Nanobody replacements against a helix-turn-helix protein

An arginine at the end of a helix, with a phenylalanine in the loop just beyond it, marks the site on our target, a helix-turn-helix domain containing protein from Thiotrichaceae. Every structure and effect here comes from computer prediction, with nothing measured.

Target sequence: MKFAQPIPEEIRVTLQEMYMNHPTFRCRQRAQAILLSTRGFTLAELWSILDVRRDAISEWLDRWEHEGLLGLYDRPRSGCPRIYTEAEVALLKTLVDEEPRQIKTAQTKLADLTQKVASTSTLKRLLKKSSTTSGSGCVTH

Starting nanobody: QVQLVETGGGLVQPGGSLRLSCTASGFTFDYYSNTWYRQAPGKQRELVAVIIPDFGIINYTDSVRGRFTISRDNTKNMVYLQMNSLKPEDTAVYYCNVHGSSSWGQGTQVTVSS

Folding the sequences together gives this model.
């Protein structure tokens, strides 16, 4: 059976806020699906509660695994300027140094602190470019 | 080791109400997710309602949404299912559980018949 992996409390709180307060109904549904899945609810149980197809929930779990929090939003438009300032990139590095291998935790904390959300792939690219090489990222509003 | 006791079932007329109660011996519900299930004769046990207080989640299957209300009283270590506007298709044995447990109580029979 497919399940979301257990999550730290900070990620849980962010997902709970999204479930309770996000203006888009589908985003609230996706957050709820992740939260329930971390508590061991099966795809069949989620399907019965959320009244969506089982393959939609399976896709949401895949997006969560690949993209973290951003995977639960509607897809952004193409093209994006630099999303983070130098100070925010330094903050990202600090967050990752505190919990290496927990990029979703850093994503969530950075989103809370900056009010900007980038994919975990974007964050990984920013971390790889810790030297002077410039890079581009996407901005999601 | 975990024992769950459902009470409050009975015979009611269509449109009537019942309140089911669930308690546990040997532990408190504190951190657990609580569920109500039902099983009609010849059918598989199906999820009815879920409550996860830590997450602020309460949800229901579509067939009972708006008619049933799940709640939890931590001071009494009780989980409830308020069942309003009952229909004949709600006739089943109702079970409560903590989600993920393989231990089931005896259930409580609810019969909706004129």
């Amino acid at each position: 059976m497919k399940f979301a992996q257990p999550i730290p409390e900070e990620i849980r709180v962010t997902l709970q806020e999204m479930y309770m307060n996000h203006p888009t109904f589908r985003c609230r549904q996706r957050a709820q699906a992740i939260l329930l899945s971390t508590r061991g609810f099966t795809l069949a149980e989620l399907w019965s509660i959320l009244d969506v197809r089982r393959d939609a929930i399976s896709e949401w779990l895949d997006r969560w695994e690949h993209e973290g929090l951003l995977g639960l939003y509607d897809r952004p438009r193409s093209g994006c300027p630099r999303i983070y300032t130098e100070a925010e990139v330094a903050l990202l590095k600090t967050l990752v140094d505190e919990e290496p291998r927990q990029i979703k935790t850093a994503q969530t904390k950075l989103a809370d602190l900056t009010q900007k959300v980038a994919s975990t792939s974007t964050l990984k690219r920013l971390l790889k470019k810790s030297s002077t090489t410039s890079g581009s990222g996407c901005v999601t509003h | 080791q975990v024992q769950l006791v459902e009470t409050g079932g009975g015979l009611v007329q269509p449109g009537g109400s019942l309140r089911l109660s669930c308690t546990a011996s040997g532990f408190t519900f504190d951190y657990y997710s609580n569920t109500w299930y039902r099983q009609a004769p010849g059918k598989q046990r199906e999820l009815v309602a879920v409550i996860i207080p830590d997450f602020g989640i309460i949800n229901y299957t579509d067939s009972v949404r708006g008619r049933f209300t799940i709640s939890r009283d931590n001071t009494k270590n009780m989980v409830y299912l308020q069942m309003n506007s009952l229909k004949p298709e709600d006739t089943a044995v109702y079970y409560c559980n903590v989600h993920g447990s393989s231990s089931w109580g005896q259930g409580t029979q609810v019969t909706v018949s004129s």

Numbering runs sequentially along each chain, without an antibody scheme. The nanobody's CDR1 and CDR2 loops gather around that arginine, the target's Arg39, while CDR3 and the framework meet the target's Phe41 and Glu45. All replacements are in the nanobody, and each variant is compared with the parent sequence, the best design so far.

Problem 1. Is D54S, in CDR2, neutral for predicted binding? Solution. No, it is detrimental. Asp54 forms a salt bridge with the target's Arg39 and a backbone hydrogen bond to its Arg12. Serine cannot supply that charge, and the variant finds no reliable placement. The parent stays.

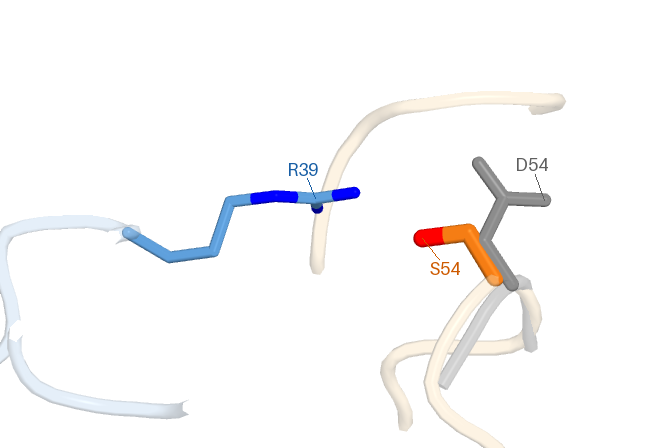
D54S near the target's Arg39, overlaid on the parent's pose, with the old side chain gray, the new one orange and target residues blue. Each close-up shows one of several predicted models, with close polar atoms joined by dashes; the description keeps to bonds found in a majority of the models.

Problem 2. Up, down or flat: predicted binding after H99K, in CDR3? Solution. Sharply up. His99 lies against the target's Gly40, Phe41 and Glu45, hydrogen-bonding to the last. Lysine still touches Phe41 and makes a salt bridge with Glu45, so a dependable positive charge probably explains the gain. This becomes the parent sequence.

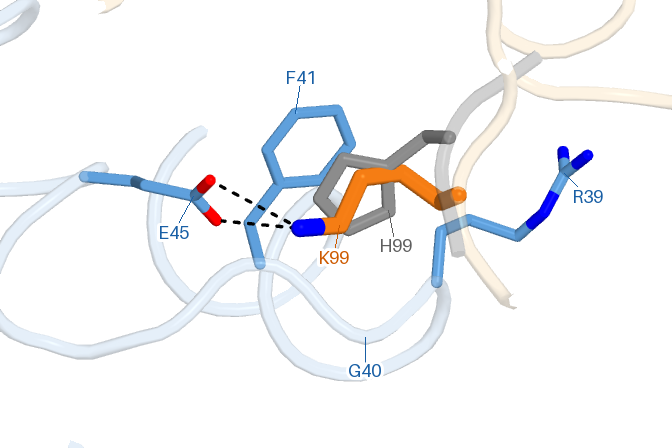
H99K with the target's Arg39, Gly40, Phe41 and Glu45.

Problem 3. Is predicted binding preserved with G100E, in CDR3? Solution. Yes, essentially preserved. Gly100 has no lasting contact, whereas glutamate forms a salt bridge with the target's Arg39. Perhaps the cost of shedding water offsets the attraction. Glycine stays.

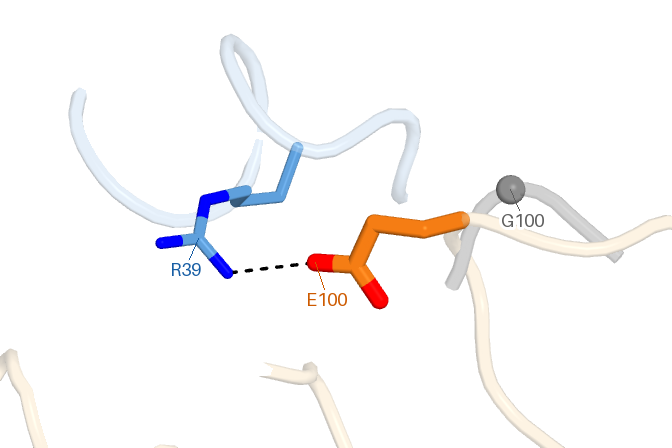
G100E and the target's Arg39, with the parent overlaid on the variant's pose.

Problem 4. True or false: the K99S variant and the parent are predicted to bind about equally? Solution. False; the variant is far worse. Serine touches the target's Phe41 and hydrogen-bonds to the Arg39 backbone, but the Glu45 salt bridge is gone. In CDR1, Tyr31 also loses its backbone bond to Arg39, and Ser33 leaves Phe41. Lysine stays, and seems to steady more than its own corner.

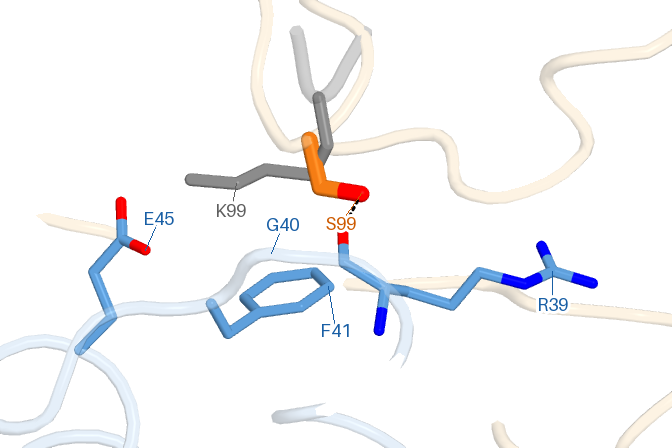
K99S with the target's Arg39, Gly40, Phe41 and Glu45.

Problem 5. Is K99L neutral for predicted binding? Solution. No, it is strongly detrimental, and no trustworthy complex emerges. Leucine could in principle cover the target's Phe41 but cannot pair with Glu45, which suggests that hydrophobic bulk alone is insufficient here. We keep lysine.

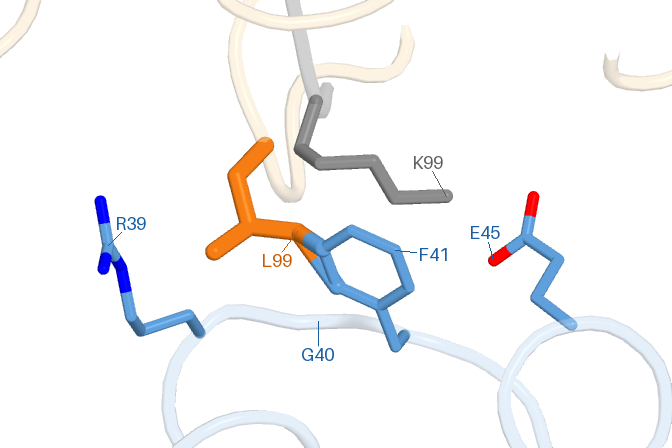
K99L with the target's Arg39, Gly40, Phe41 and Glu45.

Problem 6. Does S33G, in CDR1, send predicted binding up, down or nowhere? Solution. Down. Ser33 hydrogen-bonds to the target's Arg39 and rests against Phe41, while glycine merely grazes Arg39. This small side chain apparently does useful work, and it stays.

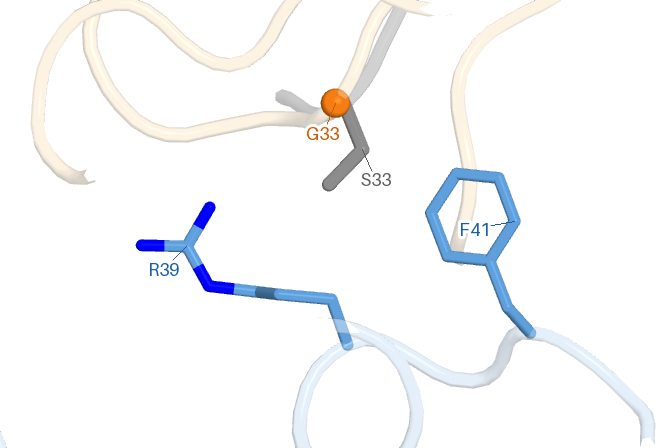
S33G with the target's Arg39 and Phe41.

Problem 7. Is predicted binding preserved with Y31T in CDR1 plus F55Y and G56S in CDR2? Solution. Yes, essentially. Thr31 retains the backbone bond to the target's Arg39. Like phenylalanine, Tyr55 lies against the target's Arg12, Leu35 and Arg39, with a backbone bond to Gln16. Ser56 trades glycine's faint contact with the target's Gln16 and Tyr19 for packing against Met20. The set is tolerated but not adopted.

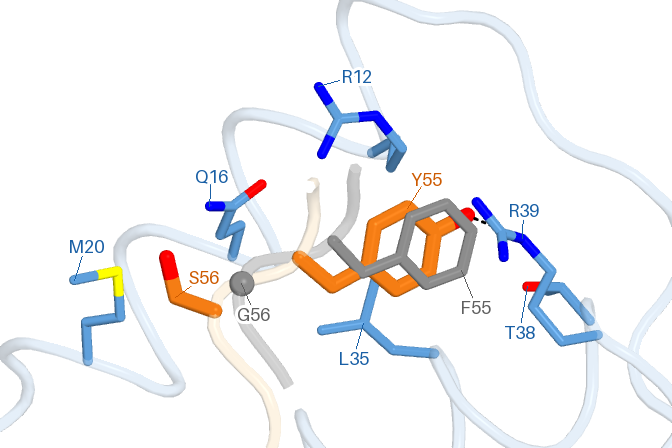
F55Y and G56S with the target's Arg12, Gln16, Met20, Leu35, Thr38 and Arg39.

Problem 8. Claim: a variant with Y31H, S33V and F55G is predicted to bind about as well as the parent. True or false? Solution. False; it is far worse, with no dependable pose. Valine lacks the hydroxyl that meets the target's Arg39, and glycine removes the ring against Arg12, Leu35 and Arg39. Either could matter, as could His31, so we cannot assign blame. All are dropped.

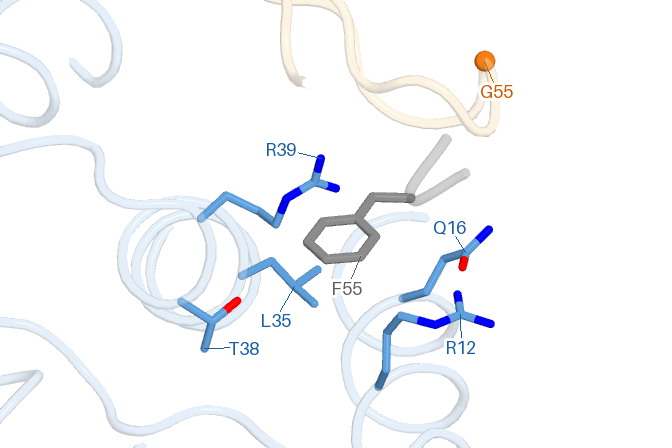
F55G overlaid on the parent's pose, with the target's Arg12, Gln16, Leu35, Thr38 and Arg39.

Problem 9. Is D54N a neutral change in predicted binding? Solution. No, it is very detrimental. Asparagine resembles aspartate in size but is uncharged. It loses the links to the target's Arg39 and Arg12 and only brushes Gln16. As with serine, the missing charge is a plausible cause. Asp54 stays.

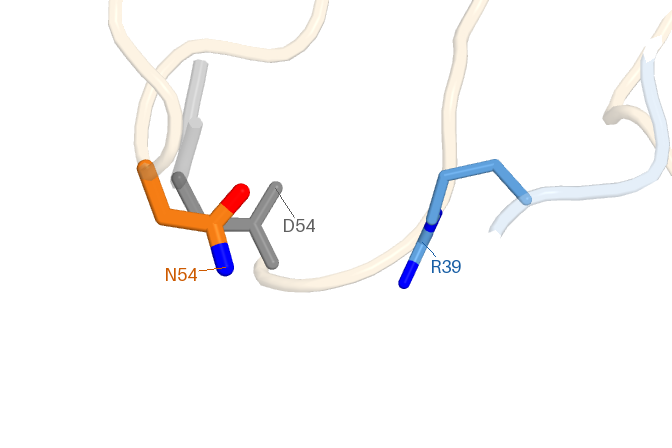
D54N and the target's Arg39.

Problem 10. Up, down or flat: predicted binding after S33Q, F55Q and K99H together? Solution. Far down, and the complex cannot be placed with confidence. The variant crowds position 33, removes the ring at 55 and gives up lysine's salt bridge to the target's Glu45. Histidine has already proved inferior at 99, but the individual shares are unknown. The parent stands.

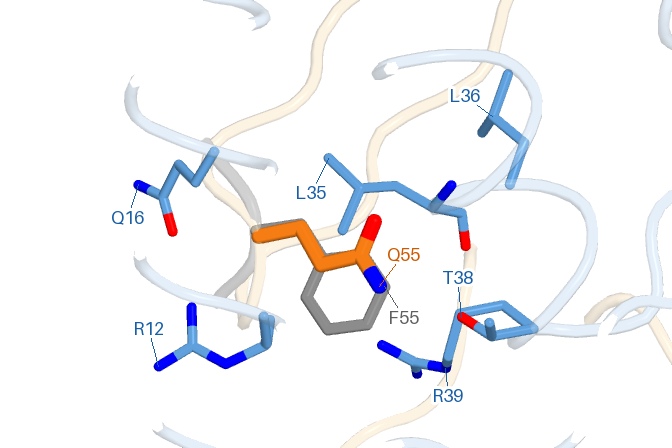
F55Q overlaid on the parent's pose, with the target's Arg12, Gln16, Leu35, Leu36, Thr38 and Arg39.

Problem 11. Is predicted binding preserved in the S33R variant? Solution. No, it is greatly reduced, and no convincing pose remains. Serine fits between the target's Arg39 and Phe41, where a long, positive side chain probably meets both crowding and repulsion. Ser33 stays.

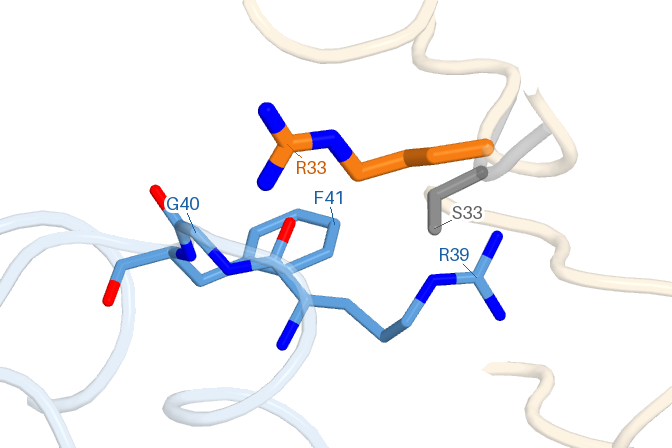
S33R overlaid on the parent's pose, with the target's Arg39, Gly40 and Phe41.

Problem 12. True or false: I52L, in CDR2, leaves predicted binding about equal to the parent's? Solution. True. Ile52 leans on the target's Arg39, and leucine also reaches Leu36 and Phe41. Either hydrophobic shape seems adequate, and the wider contact brings no clear gain. Isoleucine stays.

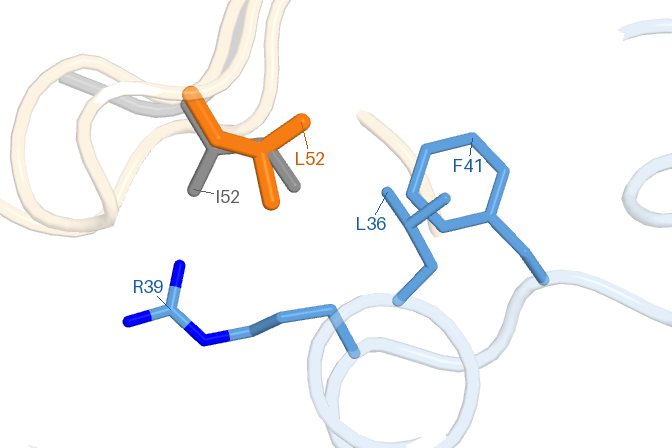
I52L with the target's Leu36, Arg39 and Phe41.

Problem 13. Is Y31S neutral for predicted binding? Solution. No, it is beneficial. Both residues hydrogen-bond to the target's Arg39 through the backbone, so the contacts do not explain the gain, although they suggest the ring is dispensable. This variant becomes the parent sequence.

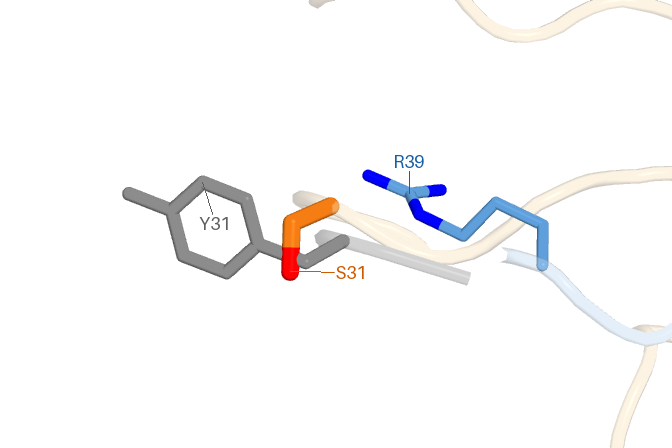
Y31S and the target's Arg39.

Problem 14. Up, down or flat: predicted binding after Y32P in CDR1 with P53S and F55W in CDR2? Solution. Up. Position 32 still only skims the target's Arg39, and position 53 still makes no stable contact. Trp55 keeps phenylalanine's contacts with the target's Arg12, Gln16, Leu35 and Arg39. Meanwhile Ser31 gains a further hydrogen bond to Arg39, and Asp54 loses its salt bridge to it. A broader ring or reshaped loops might help, but no replacement can take the credit alone. All three enter the parent sequence.

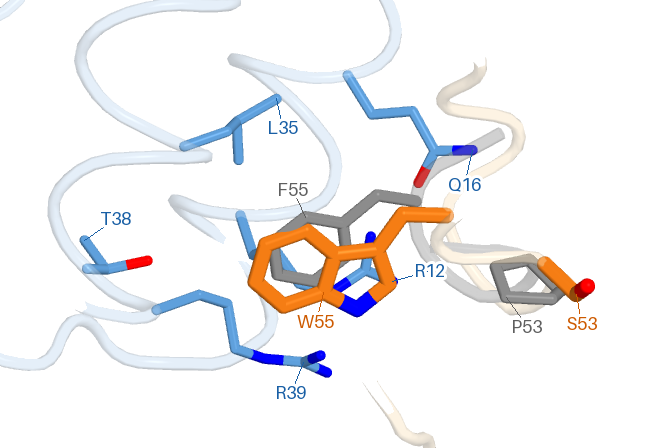
F55W and P53S with the target's Arg12, Gln16, Leu35, Thr38 and Arg39.

Problem 15. Is predicted binding preserved when D54S is made in this new parent? Solution. No, it falls steeply. Aspartate here only brushes the target's Gln16, as does serine, but Ser31 loses its added bond to Arg39. Asp54 may therefore act indirectly, through loop shape or longer-range attraction to the target's arginines. It stays.

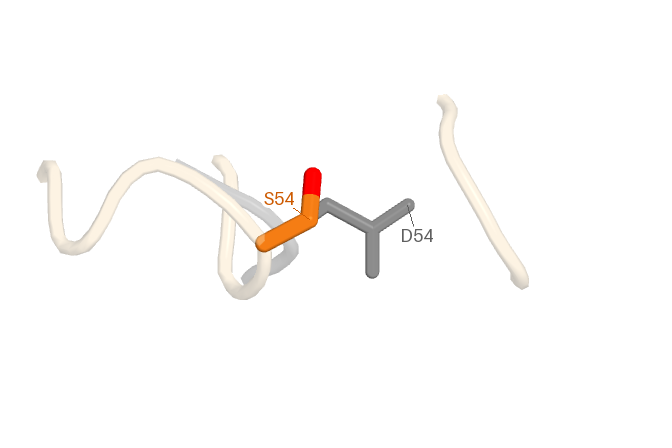
D54S, with no target residue near enough to be drawn.

Problem 16. Claim: the D54H variant and the parent are predicted to bind about equally. True or false? Solution. False; the variant is far worse. His54 gains a backbone hydrogen bond to the target's Gln16, and framework Thr61 gains a bond to the target's Ser48, but Ile52 loses contact with Arg39. Like serine and asparagine, histidine lacks the negative charge, which may be the common cause. We keep aspartate.

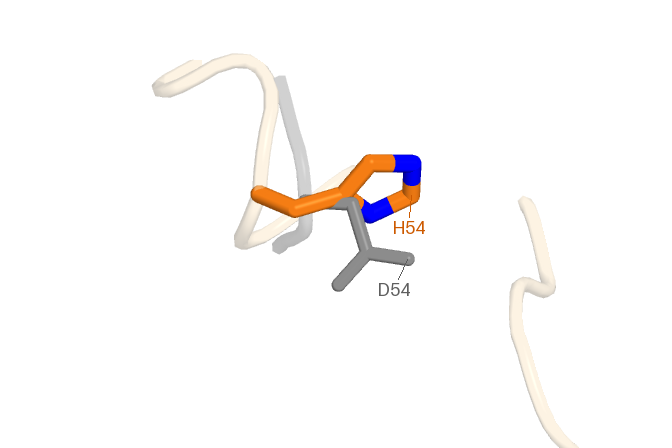
D54H, with no target residue near enough to be drawn.

Problem 17. Is W55R neutral for predicted binding? Solution. No, it is severely detrimental, leaving no credible pose. Tryptophan lies against the target's Leu35, Arg12 and Arg39. An aromatic face suits those arginines, whereas another arginine is likely to be repelled. Trp55 stays.

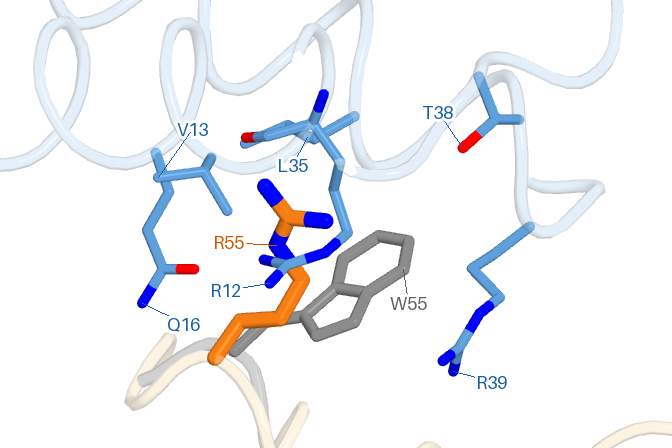
W55R overlaid on the parent's pose, with the target's Arg12, Val13, Gln16, Leu35, Thr38 and Arg39.

The best design overall is the variant from Problem 14, carrying Y31S, Y32P, P53S, F55W and H99K. Its interface is modelled with confidence, and it is predicted to bind far better than the start.

Final nanobody: QVQLVETGGGLVQPGGSLRLSCTASGFTFDSPSNTWYRQAPGKQRELVAVIISDWGIINYTDSVRGRFTISRDNTKNMVYLQMNSLKPEDTAVYYCNVKGSSSWGQGTQVTVSS

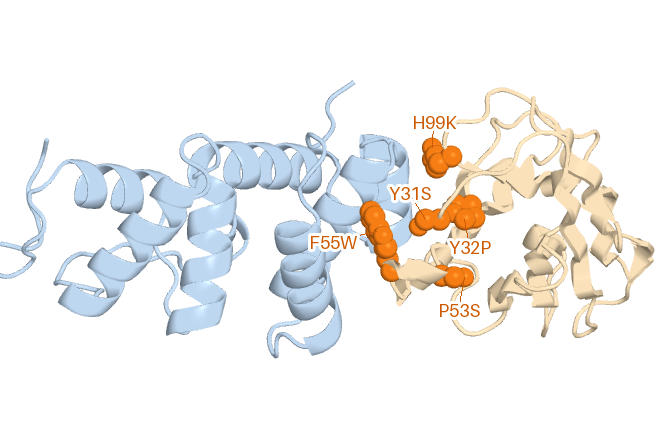
The final complex, with the target pale blue, the nanobody pale orange and side chains that differ from the start as orange spheres.

What does this target want from a binder? The predictions favor lysine at 99, lying against the target's Phe41 and pairing with Glu45. Around the target's Arg39 they favor small hydroxyl side chains at 31 and 33, isoleucine or leucine at 52, and an aromatic ring at 55 that also covers Arg12 and Leu35. They favor aspartate at 54 even when it makes little direct contact.

Other contacts persist but are untested by replacement. The nanobody's Thr35, Leu47 and Val50 surround the target's Phe41, and Ile57 covers the target's Tyr19, Leu35 and Leu36. The nanobody's Tyr37, Asn59 and Arg65 hydrogen-bond to the target's Glu45, Gln32 and Ile49 backbone, respectively.

The predictions disfavor arginine at 33 or 55, glycine at 33, and loss of the charge at 54 or 99. They also give no automatic reward for added contacts, as Glu100 and Leu52 show.